# Redesigning a minibinder for a Rap1a domain protein

The target was a Rap1a immunity protein domain-containing protein from Methylobacteriaceae.

Target sequence: MERVMRSVFAIALVLCASQSHAQSKLSDVKKASELSAMCQPAASEAQKSYLAGFVTGAADASVGKHICLKDAVSTQQLVETFCSYLKAHPKNLNRPGGLLLGLAFSEAWPCKQ

Starting binder sequence: GRIDFGSPEERERFLERKLDEMVALMERQANEIEELKAQGASLEEQAALRAAHAAEFDARFGNTAEQLQP

Predicted starting complex, target first:
């Protein structure tokens, strides 16, 4: 077809997006050690922004399941809570960061009952 | 419910074991998604399996943070 070259390009773009979205291999997820590096005072603004987005997005996805945030919890408090948890659990830094984040937030802001 | 650990070391070993179990389940679930994709499943079918996986994970580990509560 006349669009074979463009179709191959479009398929390649979709595959790249699907690969990023479908990070189904555990080697593709962020490790807690990578996120811990972003907790350092010397971390770049890009790293600090990434970490803030990471914890805020996880909090939004988790509210009402296993964590119960009060209205006054700031992004800075979320970041500090997660970073402190990573510092307290150095043996687990080879684990996916999202697992440690979920546990950190559930410990800090448990849902009562 | 909550678990009364006899020491901080016991609590940490429990945490490490639970993280191992979580990673193992995630690996199995990831393999199932890859197999479903290899069979040509639609995005809707893949989403249904991911929803089932999320429910499975929550059923097995949803209380882990509560078990670890001080």
């Amino acid at each position: 077809m006349e669009r074979v070259m463009r179709s191959v390009f479009a398929i390649a773009l979709v595959l790249c997006a699907s690969q990023s979205h479908a990070q189904s291999k555990l080697s593709d997820v962020k490790k807690a050690s990578e996120l811990s590096a972003m907790c350092q005072p010397a971390a770049s603004e890009a790293q600090k922004s990434y970490l803030a987005g990471f914890v805020t997005g996880a909090a939004d996805a988790s509210v009402g399941k296993h964590i119960c945030l009060k209205d006054a919890v700031s992004t800075q408090q979320l970041v500090e809570t997660f970073c402190s948890y990573l510092k307290a659990h150095p043996k687990n830094l080879n684990r996916p960061g999202g697992l440690l984040l979920g546990l950190a937030f559930s410990e800090a802001w448990p849902c009562k009952q | 419910g909550r678990i009364d650990f006899g020491s901080p070391e016991e609590r940490e070993r429990f945490l490490e074991r639970k993280l191992d179990e979580m990673v193992a389940l995630m690996e199995r679930q990831a393999n199932e998604i890859e197999e479903l994709k290899a069979q040509g499943a639609s995005l809707e079918e893949q989403a249904a399996l991911r929803a089932a996986h999320a429910a499975e994970f929550d059923a097995r580990f949803g209380n882990t943070a509560e078990q670890l509560q001080p």

Every structure and binding outcome here is a prediction, with no experimental affinity measurement behind it.

1. Leu19Lys and Glu27Asp, both in the binder's first helix, sent computed binding far below that of the starting design. Leu19 had rested against target Asn92, Arg95, Leu99 and Leu100, and Glu27 against target Leu26. The variant could not be placed reliably on the target. A positive charge probably suited a patch of leucines and arginine poorly, although shortening residue 27 may also have mattered. The starting design remained the current lead.

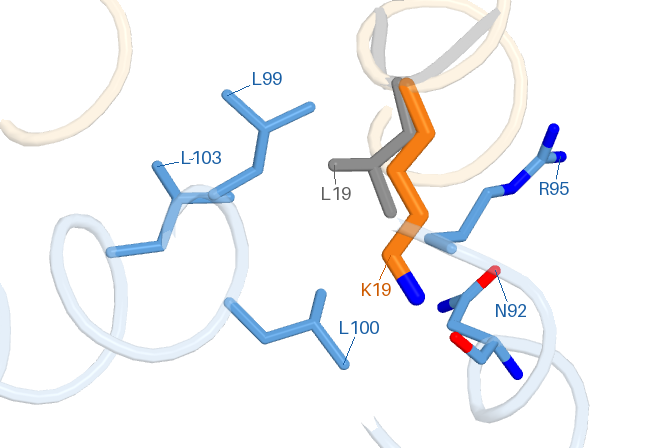
Leu19Lys laid onto the earlier pose, with the old side chain in gray, the new one in orange, and target Asn92, Arg95, Leu99, Leu100 and Leu103 in blue. Dashes in these pictures mark polar contacts in a single prediction; the description keeps to bonds found in a majority of the models.

2. With Arg2Lys alone, the binder underperformed the current lead by a wide margin in silico. Arg2 lay in the opening loop and had no stable contact with the target, and lysine preserved its charge. Even so, no dependable binding pose emerged. The contacts did not explain this loss, and the change was dropped.

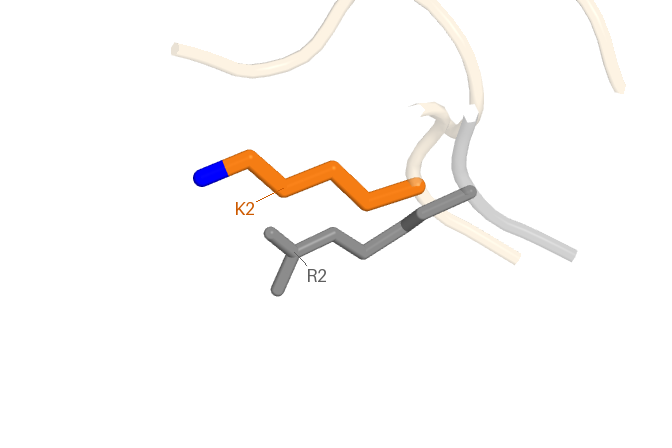
Arg2Lys laid onto the earlier pose, with no target residue near enough to draw.

3. Computed binding went down sharply with Glu34Lys. In the current lead, this first-helix glutamate formed a hydrogen bond with target Ser24, whereas the variant's position on the target was uncertain. A charged lysine side chain cannot accept a hydrogen bond as glutamate can, and it may also have been repelled by nearby target Lys25. Glu34 stayed.

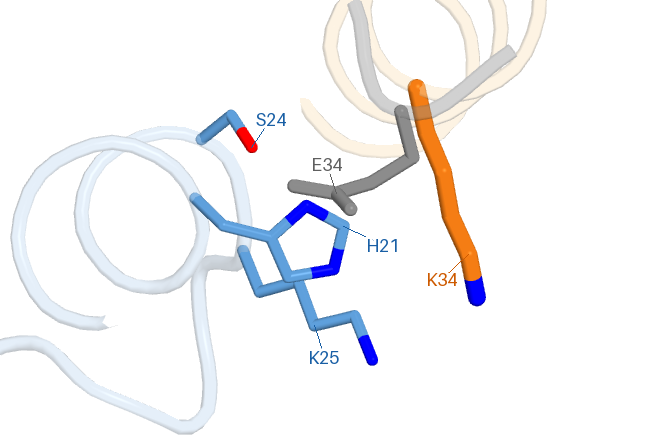
Glu34Lys beside target His21, Ser24 and Lys25.

4. A variant combining Arg11Lys, Leu43Glu and Asn63Glu greatly underperformed in silico and was set aside. Arg11, in the first helix, had formed a salt bridge with target Glu107, while the two second-helix residues had no consistent partners. Lysine keeps the charge but lacks arginine's broad hydrogen-bonding group, so the bridge may have suffered. Without a trustworthy pose, however, no single change could be blamed.

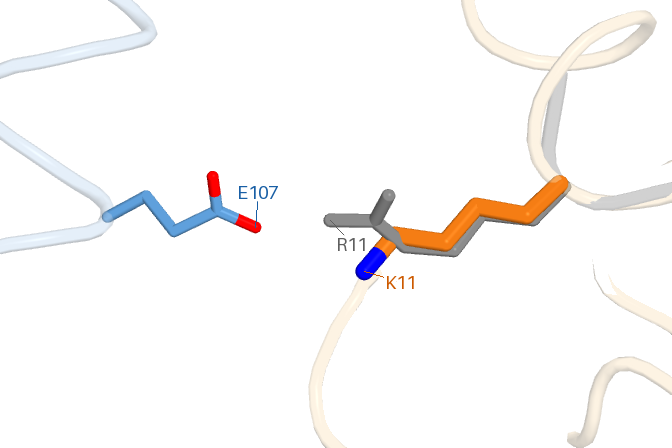
Arg11Lys overlaid on the earlier pose, next to target Glu107.

5. Asp20Glu and Arg50Met together lowered computed binding steeply, and neither was kept. First-helix Asp20 had paired with target Arg95 in a salt bridge, and second-helix Arg50 had no lasting target contact in the current lead. The variant yielded no reliable complex. Glutamate's extra carbon might have misplaced the charge, but that effect could not be separated from the loss of the arginine.

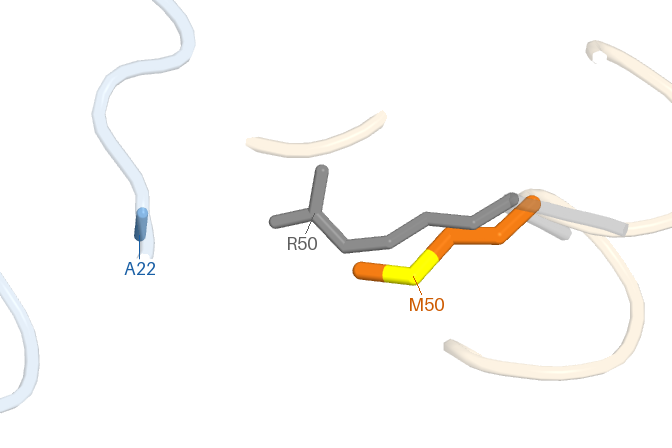
Arg50Met overlaid on the earlier pose, near target Ala22.

6. Leu19Met, Ala30Tyr and Ala65Asn gave a variant that heavily underperformed in silico. Leu19 had nestled against the target patch around Leu99, Ala30 had grazed target Ser24, and second-helix Ala65 had leaned on target Ser106. The replacements were, respectively, more flexible, much bulkier and more polar. Any of them could have disturbed the fit, but the pose was too uncertain to tell, and the current lead stood.

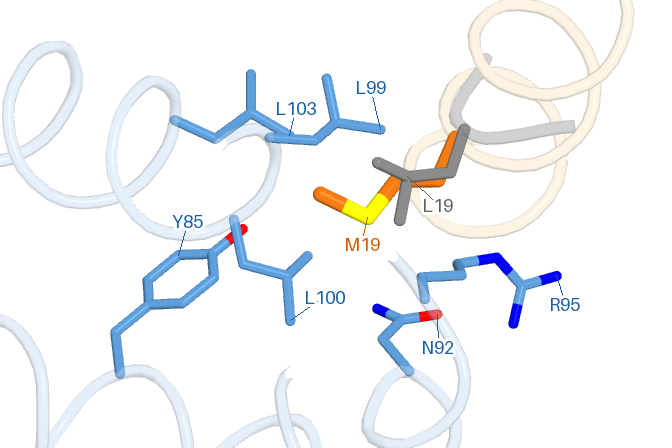
Leu19Met among target Tyr85, Asn92, Arg95, Leu99, Leu100 and Leu103.

7. When Asp20His was paired with Ala65Ile, computed binding went far down. Histidine removed the negative charge that had faced target Arg95, and isoleucine put a branched side chain where a methyl group had met target Ser106. A lost salt bridge and crowding were both plausible causes, though no dependable pose was available to check either. Both changes were discarded.

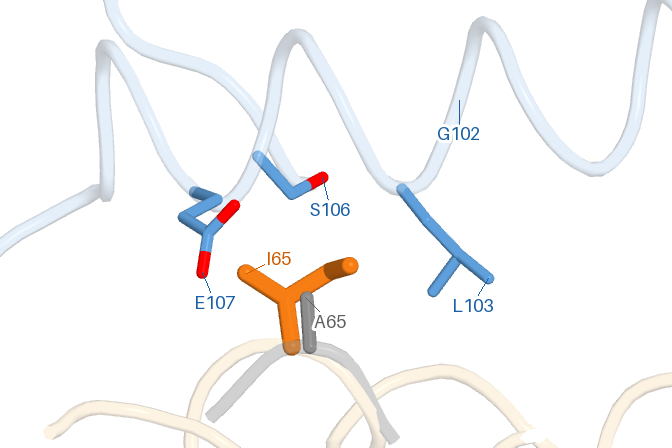
Ala65Ile laid onto the earlier pose, with target Gly102, Leu103, Ser106 and Glu107.

8. The first-helix changes Arg11Lys, Glu27Trp and Ala30Thr produced a large drop in computed binding and were not retained. The original residues had, in turn, bridged to target Glu107, lain against target Leu26 and brushed target Ser24. Their replacements could not be placed with confidence. Arg11Lys was shared with variant 4, which cast suspicion on it, but the bulky tryptophan was also a reasonable suspect.

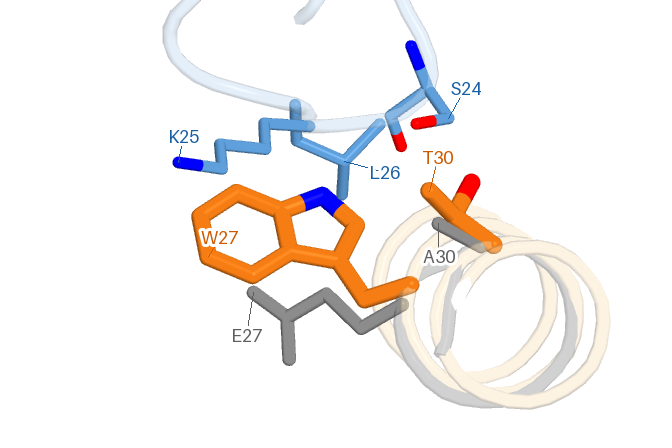
Glu27Trp and Ala30Thr laid onto the earlier pose, beside target Ser24, Lys25 and Leu26.

9. Carrying Ala30Glu, Glu34Asp and Glu44Ala, the binder outperformed the current lead in silico. Where Ala30 had only skimmed target Ser24, Glu30 lay along target Lys25 and hydrogen-bonded to the backbone of target Leu26. Residue 34 exchanged its hydrogen bond with target Ser24 for a salt bridge to Lys25. Second-helix residue 44 had no stable contact before or after, while binder Glu16 gained a backbone hydrogen bond with target Arg95. Two acidic groups near a lysine and an accessible backbone offered a likely explanation, although no change was isolated. This variant became the current lead.

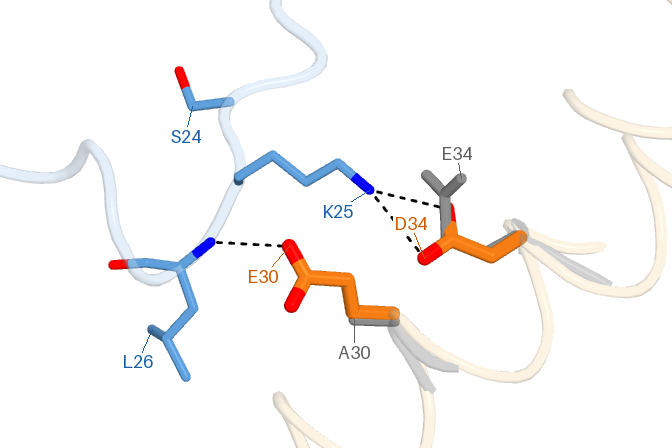
Ala30Glu and Glu34Asp with target Ser24, Lys25 and Leu26, the old binder laid onto the new pose.

10. Gln69Ile, in the binder's tail loop, took computed binding down a long way. Glutamine had lacked a regular partner, whereas isoleucine settled against target Glu107. The binder shifted, bringing its Glu16 against target Lys91 and losing the backbone hydrogen bond between its Gly62 and target His66. A hydrophobic contact with a charged residue was probably poor compensation for that rearrangement, so Gln69 stayed.

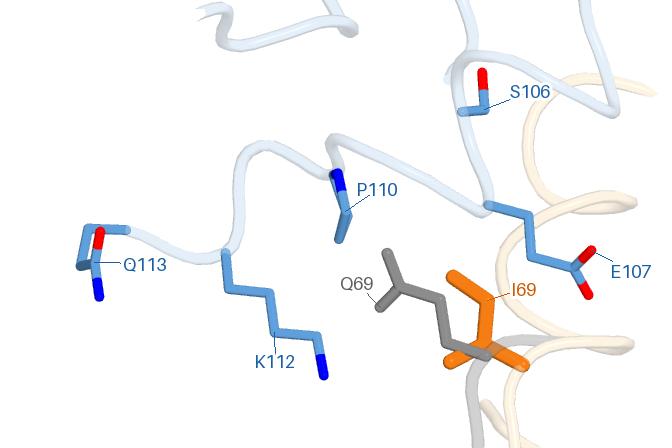
Gln69Ile near target Ser106, Glu107, Pro110, Lys112 and Gln113.

11. The combination of Leu15Lys, Arg50Trp and Gln69His underperformed severely in silico and was dropped. Binder residue 15, in the first helix, traded its packing against target His89 for a salt bridge to target Glu107. Arg50, which hydrogen-bonded to target Gln23 in the current lead, gave way to a tryptophan resting on target Ala22 and Gln23. His69 met target Pro110 and Lys112. As the pose moved, binder Glu12 and Leu19 lost target Asn92, although binder Glu16 engaged both Asn92 and Arg95. The new contacts apparently did not make up for the displaced ones.

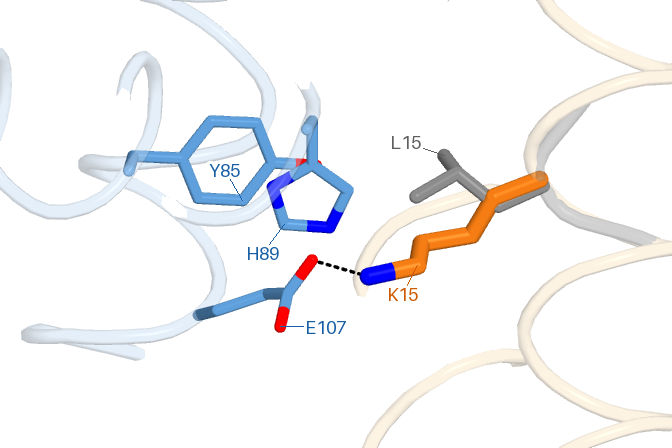
Leu15Lys with target Tyr85, His89 and Glu107, the old binder laid onto the new pose.

12. Computed binding went up with Leu43Glu alone, making this variant the current lead. Neither side chain at this second-helix position held a target contact, and binder Glu16 even lost its backbone hydrogen bond with target Arg95, so the contacts did not account for the gain. Glutamate may simply have suited a position near the start of a helix, where negative charge is often favorable. The result also suggested that variant 4 had suffered from its other changes, though the background differed.

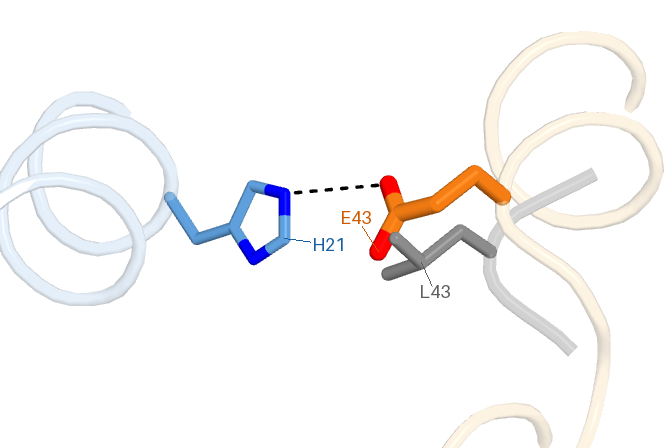
Leu43Glu shown with target His21.

13. With Ile33Met in the first helix and Arg60Phe in the second, the variant outperformed the current lead in silico and replaced it. Neither position touched the target consistently, before or after, but the second helix's contacts were rearranged. Binder Phe57 came against target Leu99, while target His66 gained packing from binder Phe61 and a backbone hydrogen bond with binder Asp58. Meanwhile, binder Gly62, Thr64 and Ala65 let go of target His66, Leu103 and Ser106, respectively. One or both changes may have acted indirectly, seating the aromatic rings better.

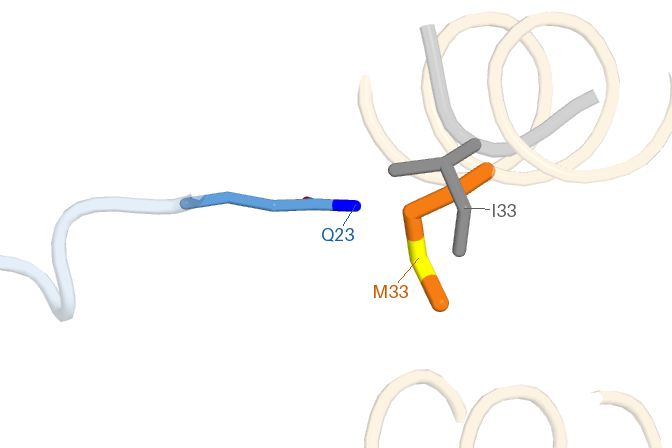
Ile33Met shown with target Gln23.

14. Val23Ile and Lys37Met, both in the first helix, left computed binding about level. Val23 had touched target Pro96, and the larger isoleucine also reached target Arg95 and Leu99. Residue 37 had no steady partner in either form. Position 23 seemed to have room for another carbon, but the wider contact brought no evident benefit, and the current lead was kept.

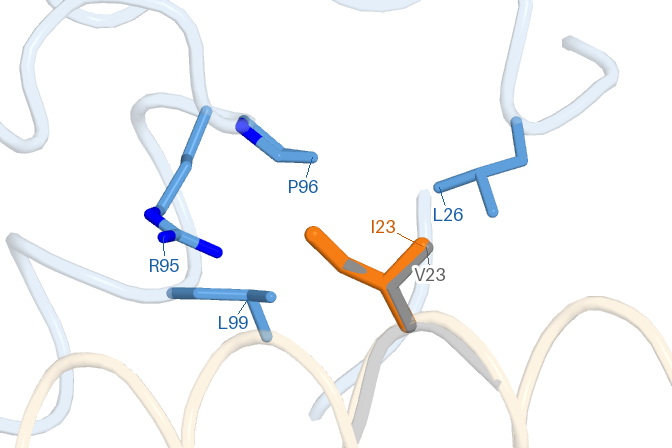
Val23Ile with target Leu26, Arg95, Pro96 and Leu99, the old binder laid onto the new pose.

15. The single change Phe61Trp caused a steep fall in computed binding. On the second helix, Phe61 had fitted against target His66, Gly102 and Leu103. Tryptophan kept those neighbors and added target Ile67, but the backbone hydrogen bond between binder Asp58 and target His66 disappeared. The larger ring may have wedged the helix away from that target loop, costing more than its extra surface returned. Phenylalanine was retained.

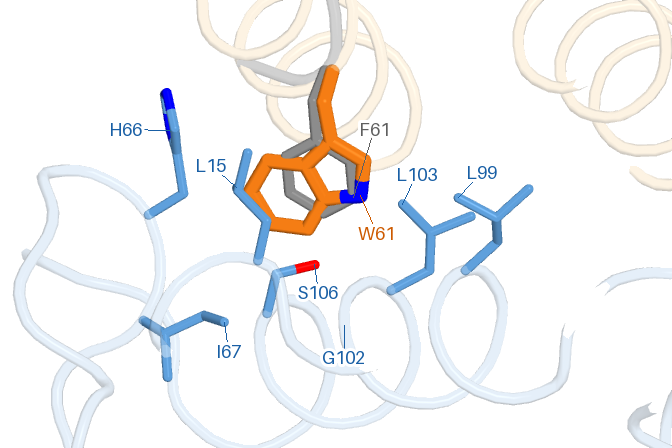
Phe61Trp with target residues including His66, Ile67, Gly102 and Leu103, the old binder laid onto the new pose.

16. Together, Glu30Lys, Lys37Met and Phe57Leu underperformed by a large margin in silico and were rejected. Lys30 still touched target Lys25, but its hydrogen bond went to the backbone of target Ser24 instead of Leu26. Leu57 met target Leu13 instead of Leu99, and Met37 just reached target His21. The pose shifted, and binder Asp34 lost its salt bridge to target Lys25. Since Lys37Met had been tolerated in variant 14, the charge reversal at 30 and the missing ring at 57 were the likelier causes.

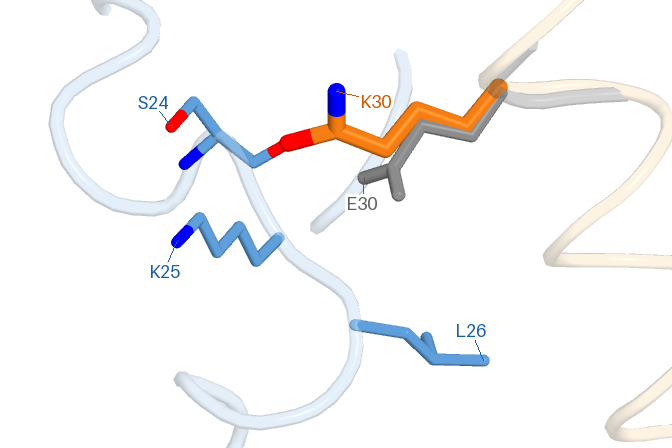
Glu30Lys with target Ser24, Lys25 and Leu26, the old binder laid onto the new pose.

17. After Phe57Met, Gly62Pro and Pro70Gln, computed binding went down. Met57 only grazed target Leu99, where the ring had packed, Pro62 pressed more fully on target His66, and residue 70 lost a faint contact with target Glu107. Elsewhere, binder Asp58 swapped its bond with target His66 for a salt bridge to target Lys65. Binder Leu19 lost target Leu99 as binder Phe61 gained it, and binder Met22 reached target Leu103. Looser packing at 57 or a proline straining the second helix could have outweighed these gains. The current lead stood.

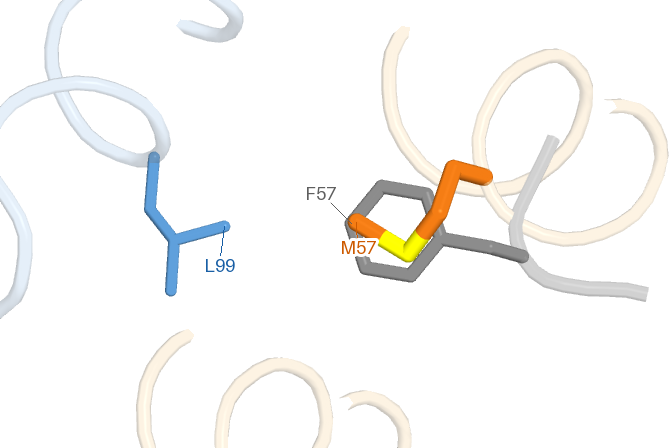
Phe57Met beside target Leu99.

18. The variant bearing Glu12Gln, Leu19Gly and Asp20Lys drastically underperformed in silico and was not kept. Glu12 had hydrogen-bonded to target His89 and Asn92, Leu19 had covered the target patch around Leu99, Leu100 and Leu103, and Asp20 had bridged to target Arg95. No credible pose remained. Glycine removes a side chain and tends to destabilize helices, while lysine would face a like charge, so several effects probably combined.

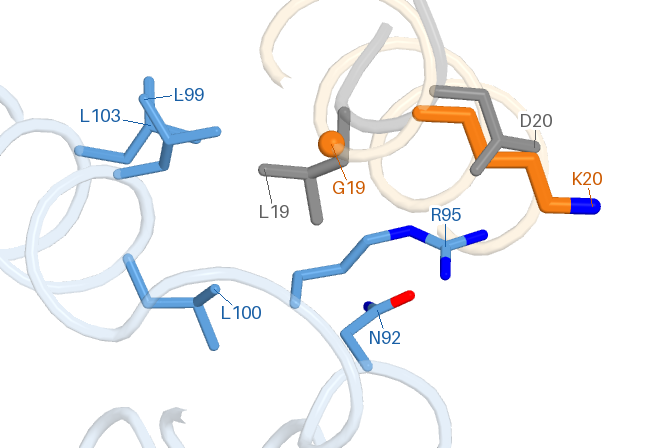
Leu19Gly and Asp20Lys laid onto the earlier pose, with target Asn92, Arg95, Leu99, Leu100 and Leu103.

19. Glu16Ile and Lys37Arg, both in the first helix, brought computed binding sharply down. Glu16 had lightly touched target Lys91 and Asn92, and isoleucine made similarly slight contact with target Asn92 and Arg95. Residue 37 remained without a stable partner. Nevertheless, the binder shifted and its Asp58 lost the backbone hydrogen bond with target His66. The local contacts explained little, though an acid may have suited the basic surroundings of position 16. Neither change was carried forward.

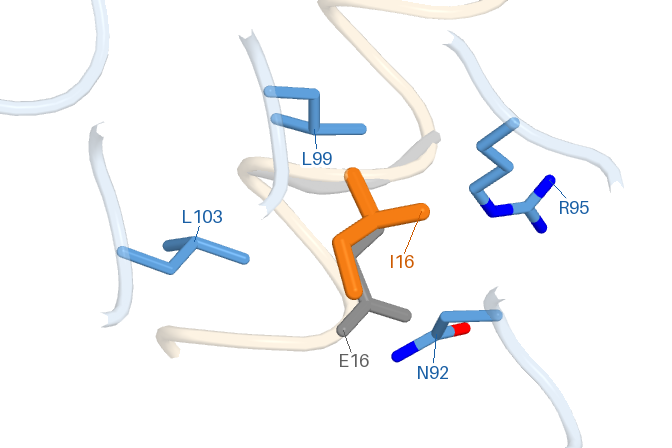
Glu16Ile with target Asn92, Arg95, Leu99 and Leu103, the old binder laid onto the new pose.

The best design overall was variant 13, which carried Ala30Glu, Ile33Met, Glu34Asp, Leu43Glu, Glu44Ala and Arg60Phe. It far outperformed the starting design in silico, and its interface was predicted with confidence.

Final binder sequence: GRIDFGSPEERERFLERKLDEMVALMERQENEMDELKAQGASEAEQAALRAAHAAEFDAFFGNTAEQLQP

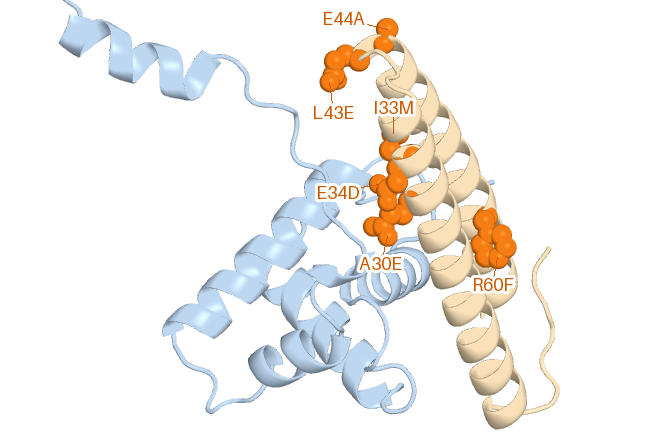
The whole final complex, with the target in pale blue, the binder in pale orange and side chains that differ from the start as orange spheres.

For this target, the predictions favored a hydrophobic core drawn from both binder helices. On the first, Leu19, Met22, Val23 and Met26 covered the surface formed by target Leu26, Pro96, Leu99, Leu100 and Leu103, and binder Leu15 lay against target His89. Position 23 appeared to accept valine or isoleucine. On the second helix, phenylalanines at 57 and 61 were favored, along with the backbone hydrogen bond between binder Asp58 and target His66.

Around that core, the predictions favored complementary polar groups: binder Glu30 and Asp34 beside target Lys25, binder Asp20 opposite target Arg95, binder Arg11 opposite target Glu107, and binder Glu12 bonding to target His89 and Asn92. In the final model, binder Gln69 also hydrogen-bonded to the backbone of target Ser106. Away from these contacts, glutamate was preferred to leucine at binder position 43.

The clearest things to avoid in the binder, each tested alone, were lysine at 34, tryptophan at 61, isoleucine at 69 and, for no evident reason, lysine at 2. Variants that replaced Arg11, Leu19, Asp20 or Phe57 also underperformed in silico, but always carried other changes. Added contacts were a poor guide by themselves, because computed binding often fell when they came at the expense of established ones.